Fitting a nanobody to a lactococcin 972 family bacteriocin

An arginine sits in a loop of our target, a lactococcin 972 family bacteriocin from Micrococcales. It brings a long, positively charged side chain to a site whose strands carry aromatic rings, aliphatic groups and acids.

The target sequence is: MATAETSWVGGGYWDRGADNKDVWSFYDHATKVHKASTLGREGTKSSGWIQPGKRAISIQLVKLSGNRAYYDFK

The binder is a nanobody, which starts as: EVQLVESGGGTVQPGGSLRLSCEVSGTISRIFSMGWDRQAPGKQRELVATIFASGSTNYADSVKGRFAISRDKDKNTVYLEMNNLKPEDTAVYYCDVAARLVGDDDAEQSWGQGTQVTVSS

Backbone model:
Amino acid sequence: MATAETSWVGGGYWDRGADNKDVWSFYDHATKVHKASTLGREGTKSSGWIQPGKRAISIQLVKLSGNRAYYDFK
Amino acid sequence: EVQLVESGGGTVQPGGSLRLSCEVSGTISRIFSMGWDRQAPGKQRELVATIFASGSTNYADSVKGRFAISRDKDKNTVYLEMNNLKPEDTAVYYCDVAARLVGDDDAEQSWGQGTQVTVSS
Repeated sequence: MATAETSWVGGGYWDRGADNKDVWSFYDHATKVHKASTLGREGTKSSGWIQPGKRAISIQLVKLSGNRAYYDFK
Repeated sequence: EVQLVESGGGTVQPGGSLRLSCEVSGTISRIFSMGWDRQAPGKQRELVATIFASGSTNYADSVKGRFAISRDKDKNTVYLEMNNLKPEDTAVYYCDVAARLVGDDDAEQSWGQGTQVTVSS
């Protein structure tokens, strides 16, 4: 059971998904400070705020249910 | 531990082409992404191209249509085909990987030592 999806959102490129093992969020933004986060086994895990032109990454092991991926920018 | 070895850099004239390679080795249980960054003298490092485990790719606007990233999953090798090179592409190019190591619960991002690309007129 796996989901994986990519989207151009908020002016950036968001790759995210989850399968039986991992939940992940990748968010790249050329012009804005941005962040990627996941909700998984360790709770909410954040990349922190990442400078434009650099990759924001959050990856962790899944919990039983309710795994999620997020992006943000400012 | 992860080791990344870049190769394929060099000096070319404007309009020329290069193919960069990066071989990733180590005790890796899963690769989530592979990519290339670059840093020109006096500038901050910037993302150039990324290929995700899904096969999807993303590029910096400045290289779209000229550079192509690809991956050989049998060897854990990522490539960057660079065409129509311009002087502004001159930089040290770094391979990057986001991977989980065997025995770790966390995934980490790692970078190689870099390979110089010089485009001189």

Numbering runs sequentially along each chain, without an antibody numbering scheme. Every structure and binding change here is computed, and none is measured.

In the starting model, that arginine, target Arg55, meets binder Leu47, Thr50 and Asp96. The binder's three binding loops share the rest of the site: CDR1 covers target Asp22 and Phe26, CDR2 lies against Tyr13 and Asp15, and CDR3 reaches Ile57, Ile59 and Leu61. Each mutant is built on and compared with the best design so far, called the baseline.

Is binding tighter or looser after p.Asp96Lys? Looser, the model predicts. Binder Asp96 in CDR3 forms a salt bridge with target Arg55, and lysine replaces that attraction with two neighbouring positive charges. Repulsion is the likely cost, and the binder's Ser33 and Leu47 also lose some packing. The starting design remains the baseline.

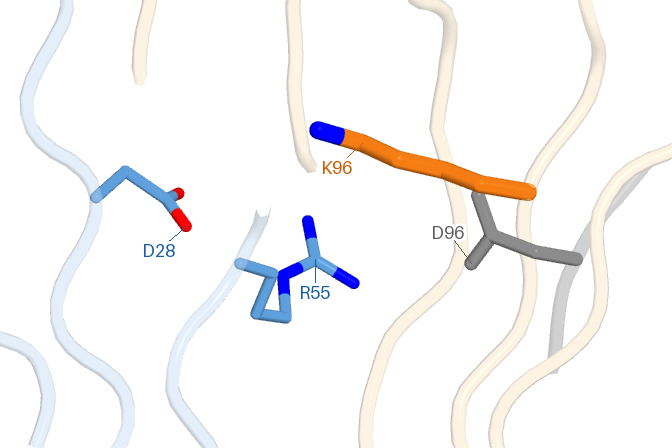
The p.Asp96Lys site with target Asp28 and Arg55, showing the old side chain in gray, the new one in orange and target residues in blue. These views use one predicted model apiece and draw its polar contacts as dashes; the discussion ignores those that don't recur across predictions.

Should we expect p.Ser56Leu with p.Ala107Ser to boost binding? No, expect a decline. In CDR2, Ser56 gives up a hydrogen bond to target Asp15, and the leucine rests against target Thr6. In CDR3, position 107 touches target Ile59 either way. Framework Leu47 also loses its hold on target Gly53 and Lys54, so the cost may be spread around. Neither mutation is kept.

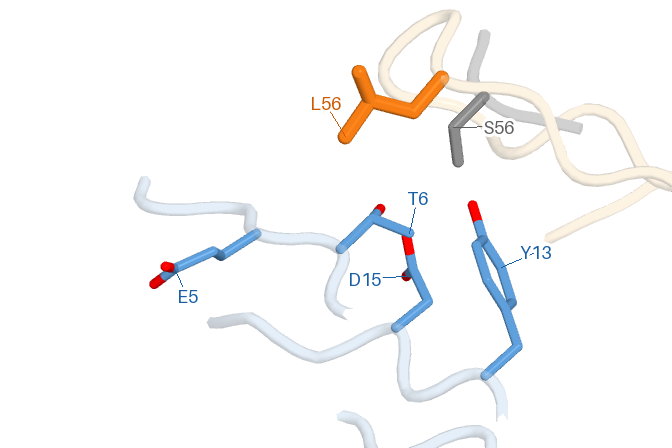
A close-up of p.Ser56Leu with target Glu5, Thr6, Tyr13 and Asp15.

Is the mutant with p.Phe32Asp and p.Ser54Thr worse at binding than the baseline? Yes, it is predicted to be far worse. Phe32 in CDR1 normally nestles against target Asp22, Phe26 and Ile59, while Ser54 in CDR2 only grazes target Asp15. The mutant cannot be placed reliably, so its contacts are unknown. Putting an acid beside another acid and hydrophobic groups is a plausible problem, though the pairing prevents firm blame.

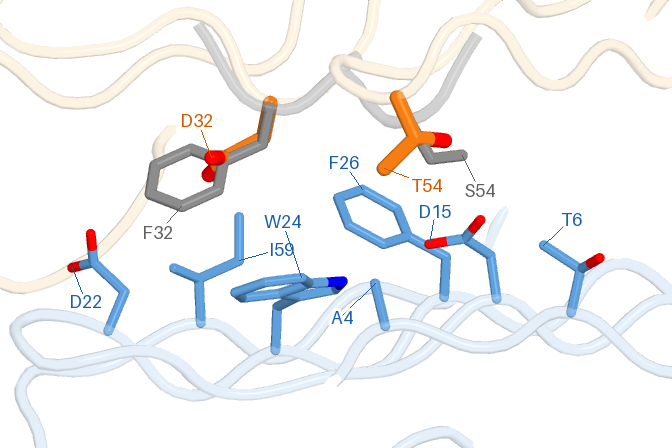
The p.Phe32Asp and p.Ser54Thr mutations laid onto the earlier pose, with target residues including Asp15, Asp22, Phe26 and Ile59.

Would p.Phe32Thr with p.Asn58Leu make a stronger or a weaker candidate? Much weaker, by the prediction, and no dependable bound structure emerges. Threonine is uncharged but much smaller than the ring it replaces, so it probably cannot span target Phe26 and Ile59. The mutant also replaces CDR2 Asn58, which lies against target Tyr13, and either change could matter.

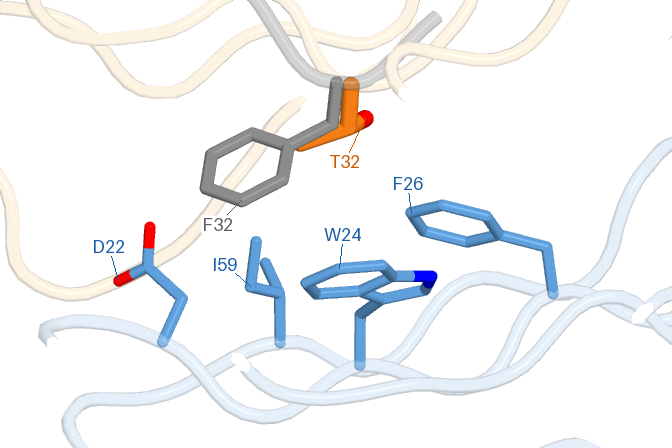
A close-up of p.Phe32Thr with target Asp22, Trp24, Phe26 and Ile59.

Suppose p.Phe52Trp were present: would the nanobody become a poorer binder? Yes, a poorer one in the model. Phe52 in CDR2 sits against target Tyr13, Asp15 and Phe26. Tryptophan trades Tyr13 for Arg55, while binder Lys64 gains a hydrogen bond to Tyr13. The larger ring may fit less comfortably, but the contacts alone do not explain the decline.

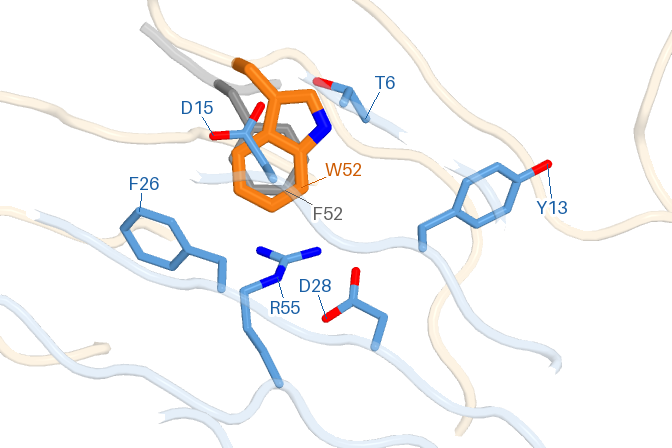
The p.Phe52Trp site with target residues including Tyr13, Asp15, Phe26 and Arg55.

What is the effect of p.Gly35Leu with p.Asn58Asp? Strongly unfavourable: predicted binding suffers, and the complex becomes too uncertain to read. Gly35 in CDR1 has no stable contact with the target, though a leucine there might crowd the binder's own side chains. Aspartate at 58 adds a charge where asparagine meets the ring of target Tyr13. The two effects cannot be separated.

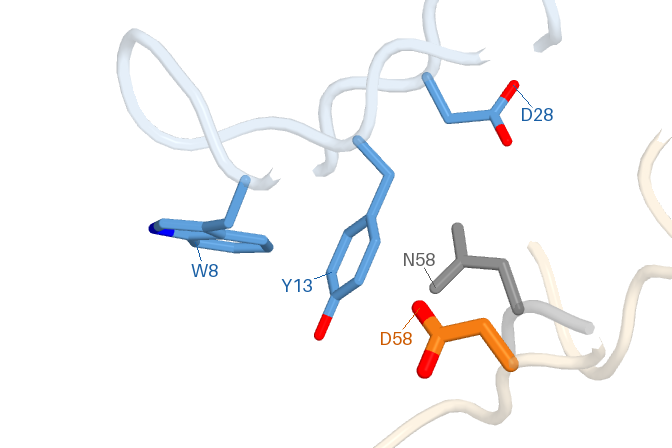
A close-up of p.Asn58Asp with target Trp8, Tyr13 and Asp28.

Is binding tighter or looser after p.Asn58Gln and p.Arg100Asn? Far looser, the model predicts, with no trustworthy docked arrangement. In the baseline, CDR3 Arg100 forms a salt bridge with target Asp22, which a short, neutral asparagine cannot reproduce. Glutamine also lengthens the side chain facing target Tyr13, and both changes may contribute. The baseline is still the starting design.

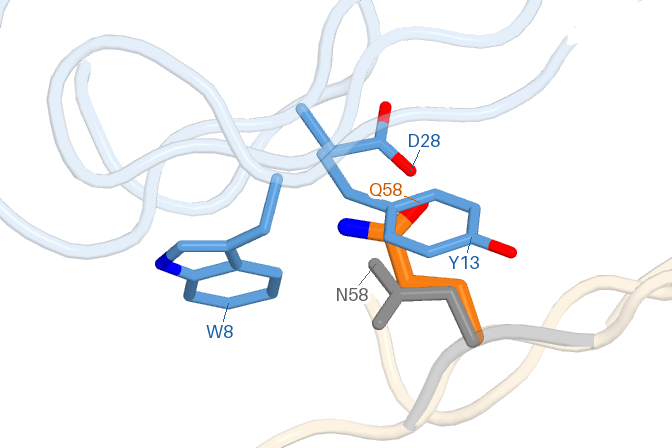
The p.Asn58Gln mutation laid onto the earlier pose, with target Trp8, Tyr13 and Asp28.

Should we expect p.Ser33Asn with p.Ala53Ser to boost binding? Yes, a boost is predicted, and both join the baseline. Ser33 in CDR1 leans on target Phe26, whereas asparagine hydrogen-bonds to target Arg55, a natural partner for its amide oxygen. Position 53 in CDR2 makes no lasting contact before or after.

Elsewhere, binder Arg30 and Phe32 gain packing against target Trp24, and binder Ser56 gains a hydrogen bond to target Thr6. Binder Phe52 leaves target Phe26, and Asp96 loses its salt bridge to Arg55, so that bridge appears dispensable. Asn33 is the more obvious contributor, but it is not tested alone.

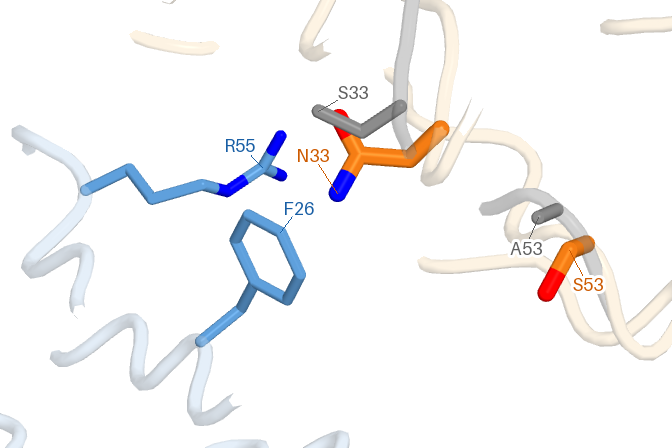
A close-up of p.Ser33Asn and p.Ala53Ser with target Phe26 and Arg55.

Is the mutant with p.Phe32Gln and p.Ser54His worse at binding than this new baseline? Yes, far worse by computation, and it finds no convincing position on the target. Binder Phe32 now contacts target Trp24 as well as Asp22, Phe26 and Ile59, while Ser54 merely brushes target Thr6. A flexible, polar glutamine is probably a poor substitute among those rings, although the histidine may add to the damage.

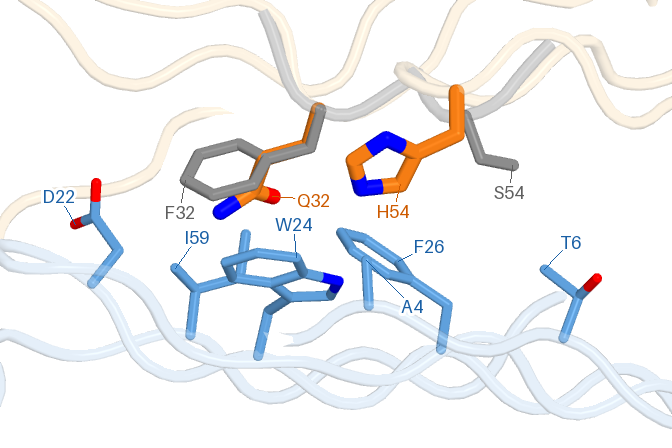
The p.Phe32Gln and p.Ser54His mutations laid onto the earlier pose, with target residues including Thr6, Trp24, Phe26 and Ile59.

Would p.Arg30Lys make a stronger or a weaker candidate? Stronger, the model suggests, and it is carried forward. This CDR1 position keeps its salt bridges to target Asp19 and Asp22 while giving up its contact with Trp24. Lysine's compact charged tip may suit the two acids better, but no new contact accounts for the gain.

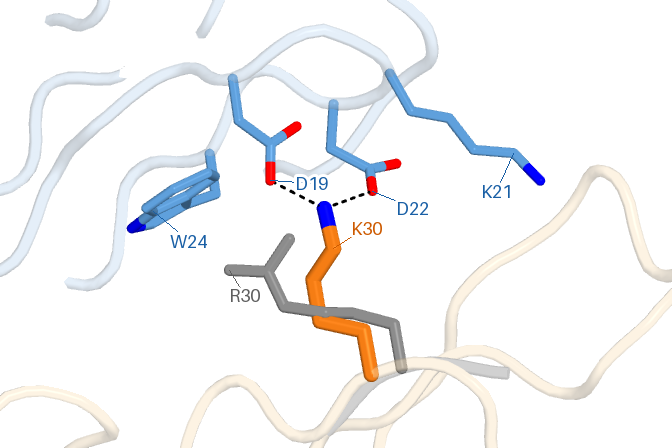
The p.Arg30Lys site with target Asp19, Lys21, Asp22 and Trp24.

Suppose p.Phe32Asn and p.Asn33Ala were present: would this be a poorer binder? Yes, a much poorer one is predicted, with no reliable complex to inspect. Together they remove the ring that lies against target Trp24 and Phe26 and the amide that bonds to target Arg55. Losing these neighbouring supports probably leaves CDR1 with too little grip.

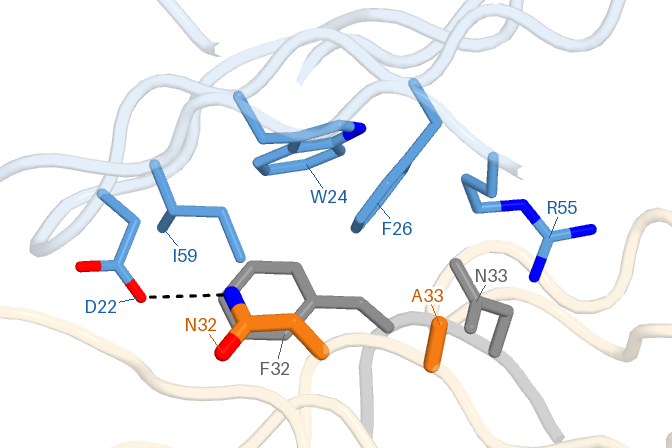
A close-up of p.Phe32Asn and p.Asn33Ala with target Asp22, Trp24, Phe26, Arg55 and Ile59.

How does p.Asn33Ile on its own affect binding? Unfavourably: computed binding suffers. Isoleucine touches target Asp15, Phe26 and Arg55, but its side chain cannot make asparagine's hydrogen bond to Arg55. Binder Ser53 gains hydrogen bonding to target Asp15 and Phe52 reaches target Thr6, yet these additions do not compensate. A polar partner for the arginine seems to be worth more here than extra packing, and Asn33 stays.

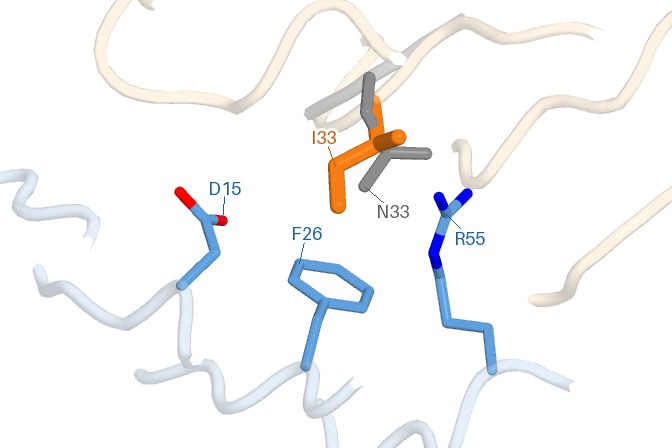
The p.Asn33Ile site with target Asp15, Phe26 and Arg55.

Is binding tighter or looser after p.Ser54His and p.Asp105Leu? Looser, according to the model. Histidine reaches target Ala4, where serine only skims Thr6. In CDR3, however, Asp105 rests against target Leu61 and its leucine replacement hardly meets it, so matching hydrophobic residues does not guarantee contact. Binder Leu47 also loses its packing and backbone hydrogen bond with target Gly53, which may be part of the cost.

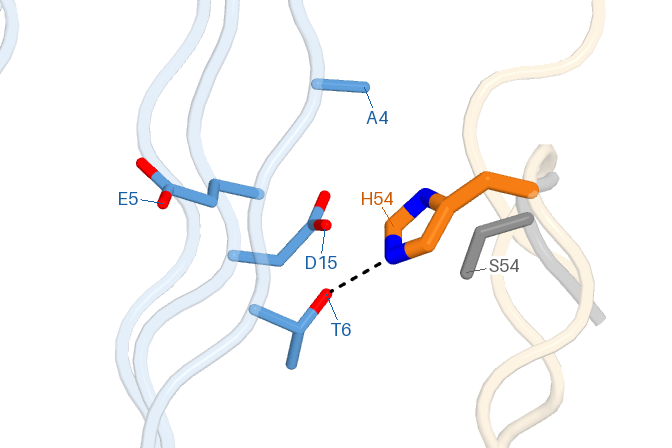
A close-up of p.Ser54His with target Ala4, Glu5, Thr6 and Asp15.

Should we expect p.Lys30Arg with p.Phe52Lys to boost binding? No, expect a steep decline, with the bound arrangement left unresolved. The first mutation undoes an earlier gain, but designs with Arg30 can still dock. That points to the second, which swaps a ring lying against target Tyr13 and Asp15 for a flexible, charged chain. A nearby acid is apparently not enough to make lysine welcome.

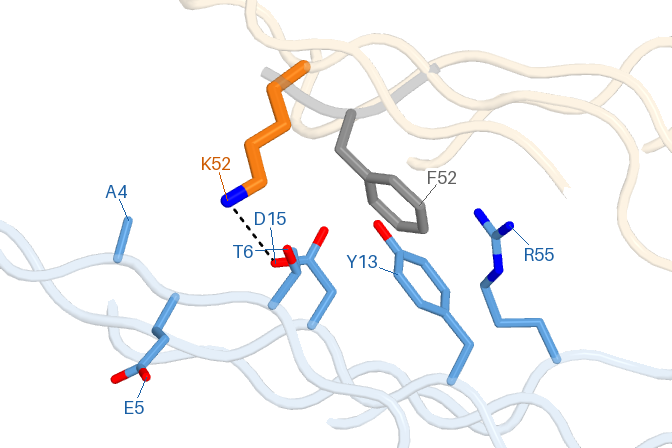
The p.Phe52Lys site with target residues including Thr6, Tyr13, Asp15 and Arg55.

Is the mutant with p.Phe52Lys and p.Asp96Tyr worse at binding than the baseline? Yes, it is predicted to be far worse, again without a credible placement. Binder Asp96 by now has only a glancing contact with target Arg55, but a bulky tyrosine could crowd that area. Lys52 is common to this mutant and the previous one, which strengthens the suspicion against it without isolating it.

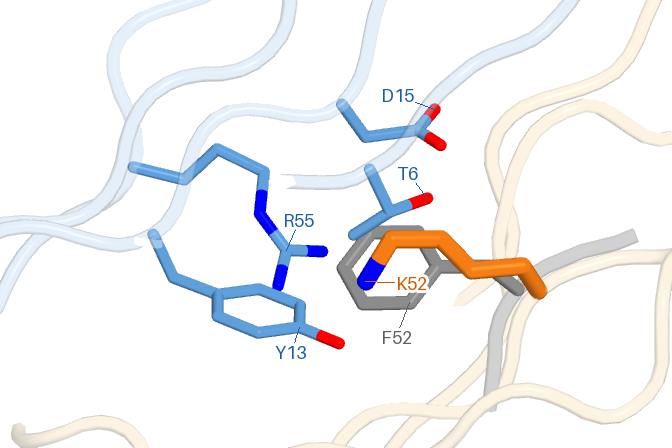
The p.Phe52Lys mutation laid onto the earlier pose, with target Thr6, Tyr13, Asp15 and Arg55.

Would p.Ser54Thr with p.Asn58Pro make a stronger or a weaker candidate? Stronger, by the prediction, and both enter the baseline. Where serine scarcely reaches target Thr6, threonine hydrogen-bonds to it and fits against Ala4 and Glu5. Proline keeps the contact with target Tyr13 and may stiffen the end of CDR2, while binder Phe52 shifts from Tyr13 to Thr6. Either mutation could supply the gain. Since Thr54 is acceptable here, Asp32 looks the likelier culprit in their earlier pairing.

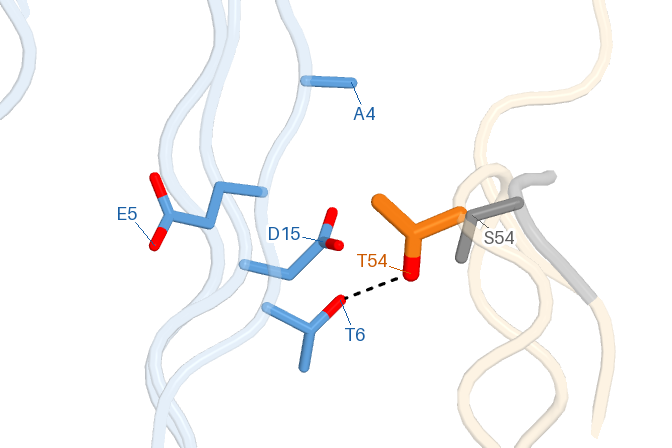
A close-up of p.Ser54Thr with target Ala4, Glu5, Thr6 and Asp15.

Suppose p.Thr50Ile and p.Pro58Gln were present: would this be a poorer binder? Yes, a far poorer one in the model, so neither is kept. In CDR2, isoleucine still touches target Arg55 but lacks threonine's hydrogen bond to it. Glutamine still meets target Tyr13 but lacks proline's rigidity. Binder Leu47 loses target Gly53 and Lys54, including the backbone hydrogen bond. Any of these could contribute, and the return of binder Asp96's salt bridge to Arg55 does not offset them.

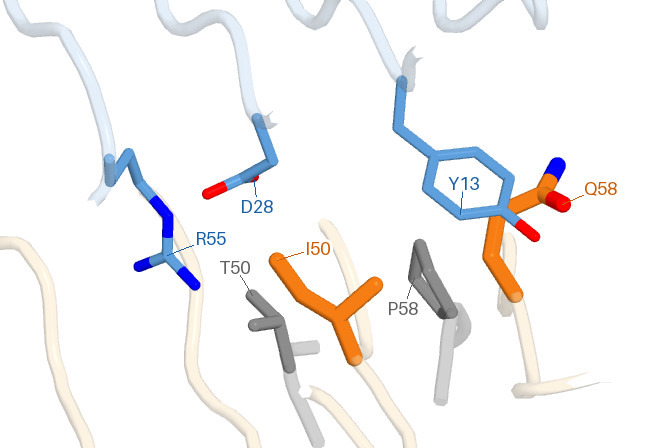
A close-up of p.Thr50Ile and p.Pro58Gln with target Tyr13, Asp28 and Arg55.

The best design overall carries p.Arg30Lys, p.Ser33Asn, p.Ala53Ser, p.Ser54Thr and p.Asn58Pro. It is predicted to bind far better than the start, and its interface is modelled with confidence.

Its sequence is: EVQLVESGGGTVQPGGSLRLSCEVSGTISKIFNMGWDRQAPGKQRELVATIFSTGSTPYADSVKGRFAISRDKDKNTVYLEMNNLKPEDTAVYYCDVAARLVGDDDAEQSWGQGTQVTVSS

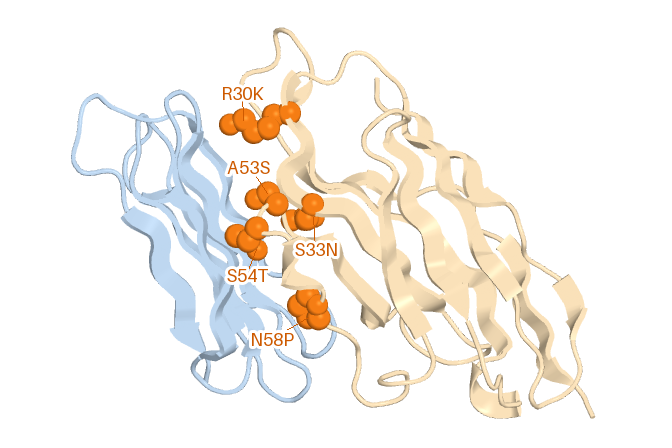
The whole final complex, with the target in pale blue, the binder in pale orange and side chains that differ from the start as orange spheres.

So what does this target want from a binder? Around target Arg55, the predictions favour neutral hydrogen-bonding side chains, supplied by binder Asn33 and Thr50. They favour phenylalanine at binder position 32 for the patch formed by target Trp24, Phe26 and Ile59, and phenylalanine over tryptophan at 52. Target Asp19 and Asp22 suit positive partners, with lysine preferred at binder position 30 and Arg100 also serving Asp22. In CDR2, Thr54 and Pro58 are favoured as a pair, facing target Thr6 and Tyr13.

The predictions argue against a positive charge at binder position 96 and isoleucine at 33. On the less certain evidence of paired mutations, they also discourage polar replacements at 32, isoleucine at 50 and lysine at 52. Finally, they favour keeping framework Leu47 seated against the target loop from Gly53 to Arg55, since every mutant seen to lose part of that contact is predicted to bind more weakly.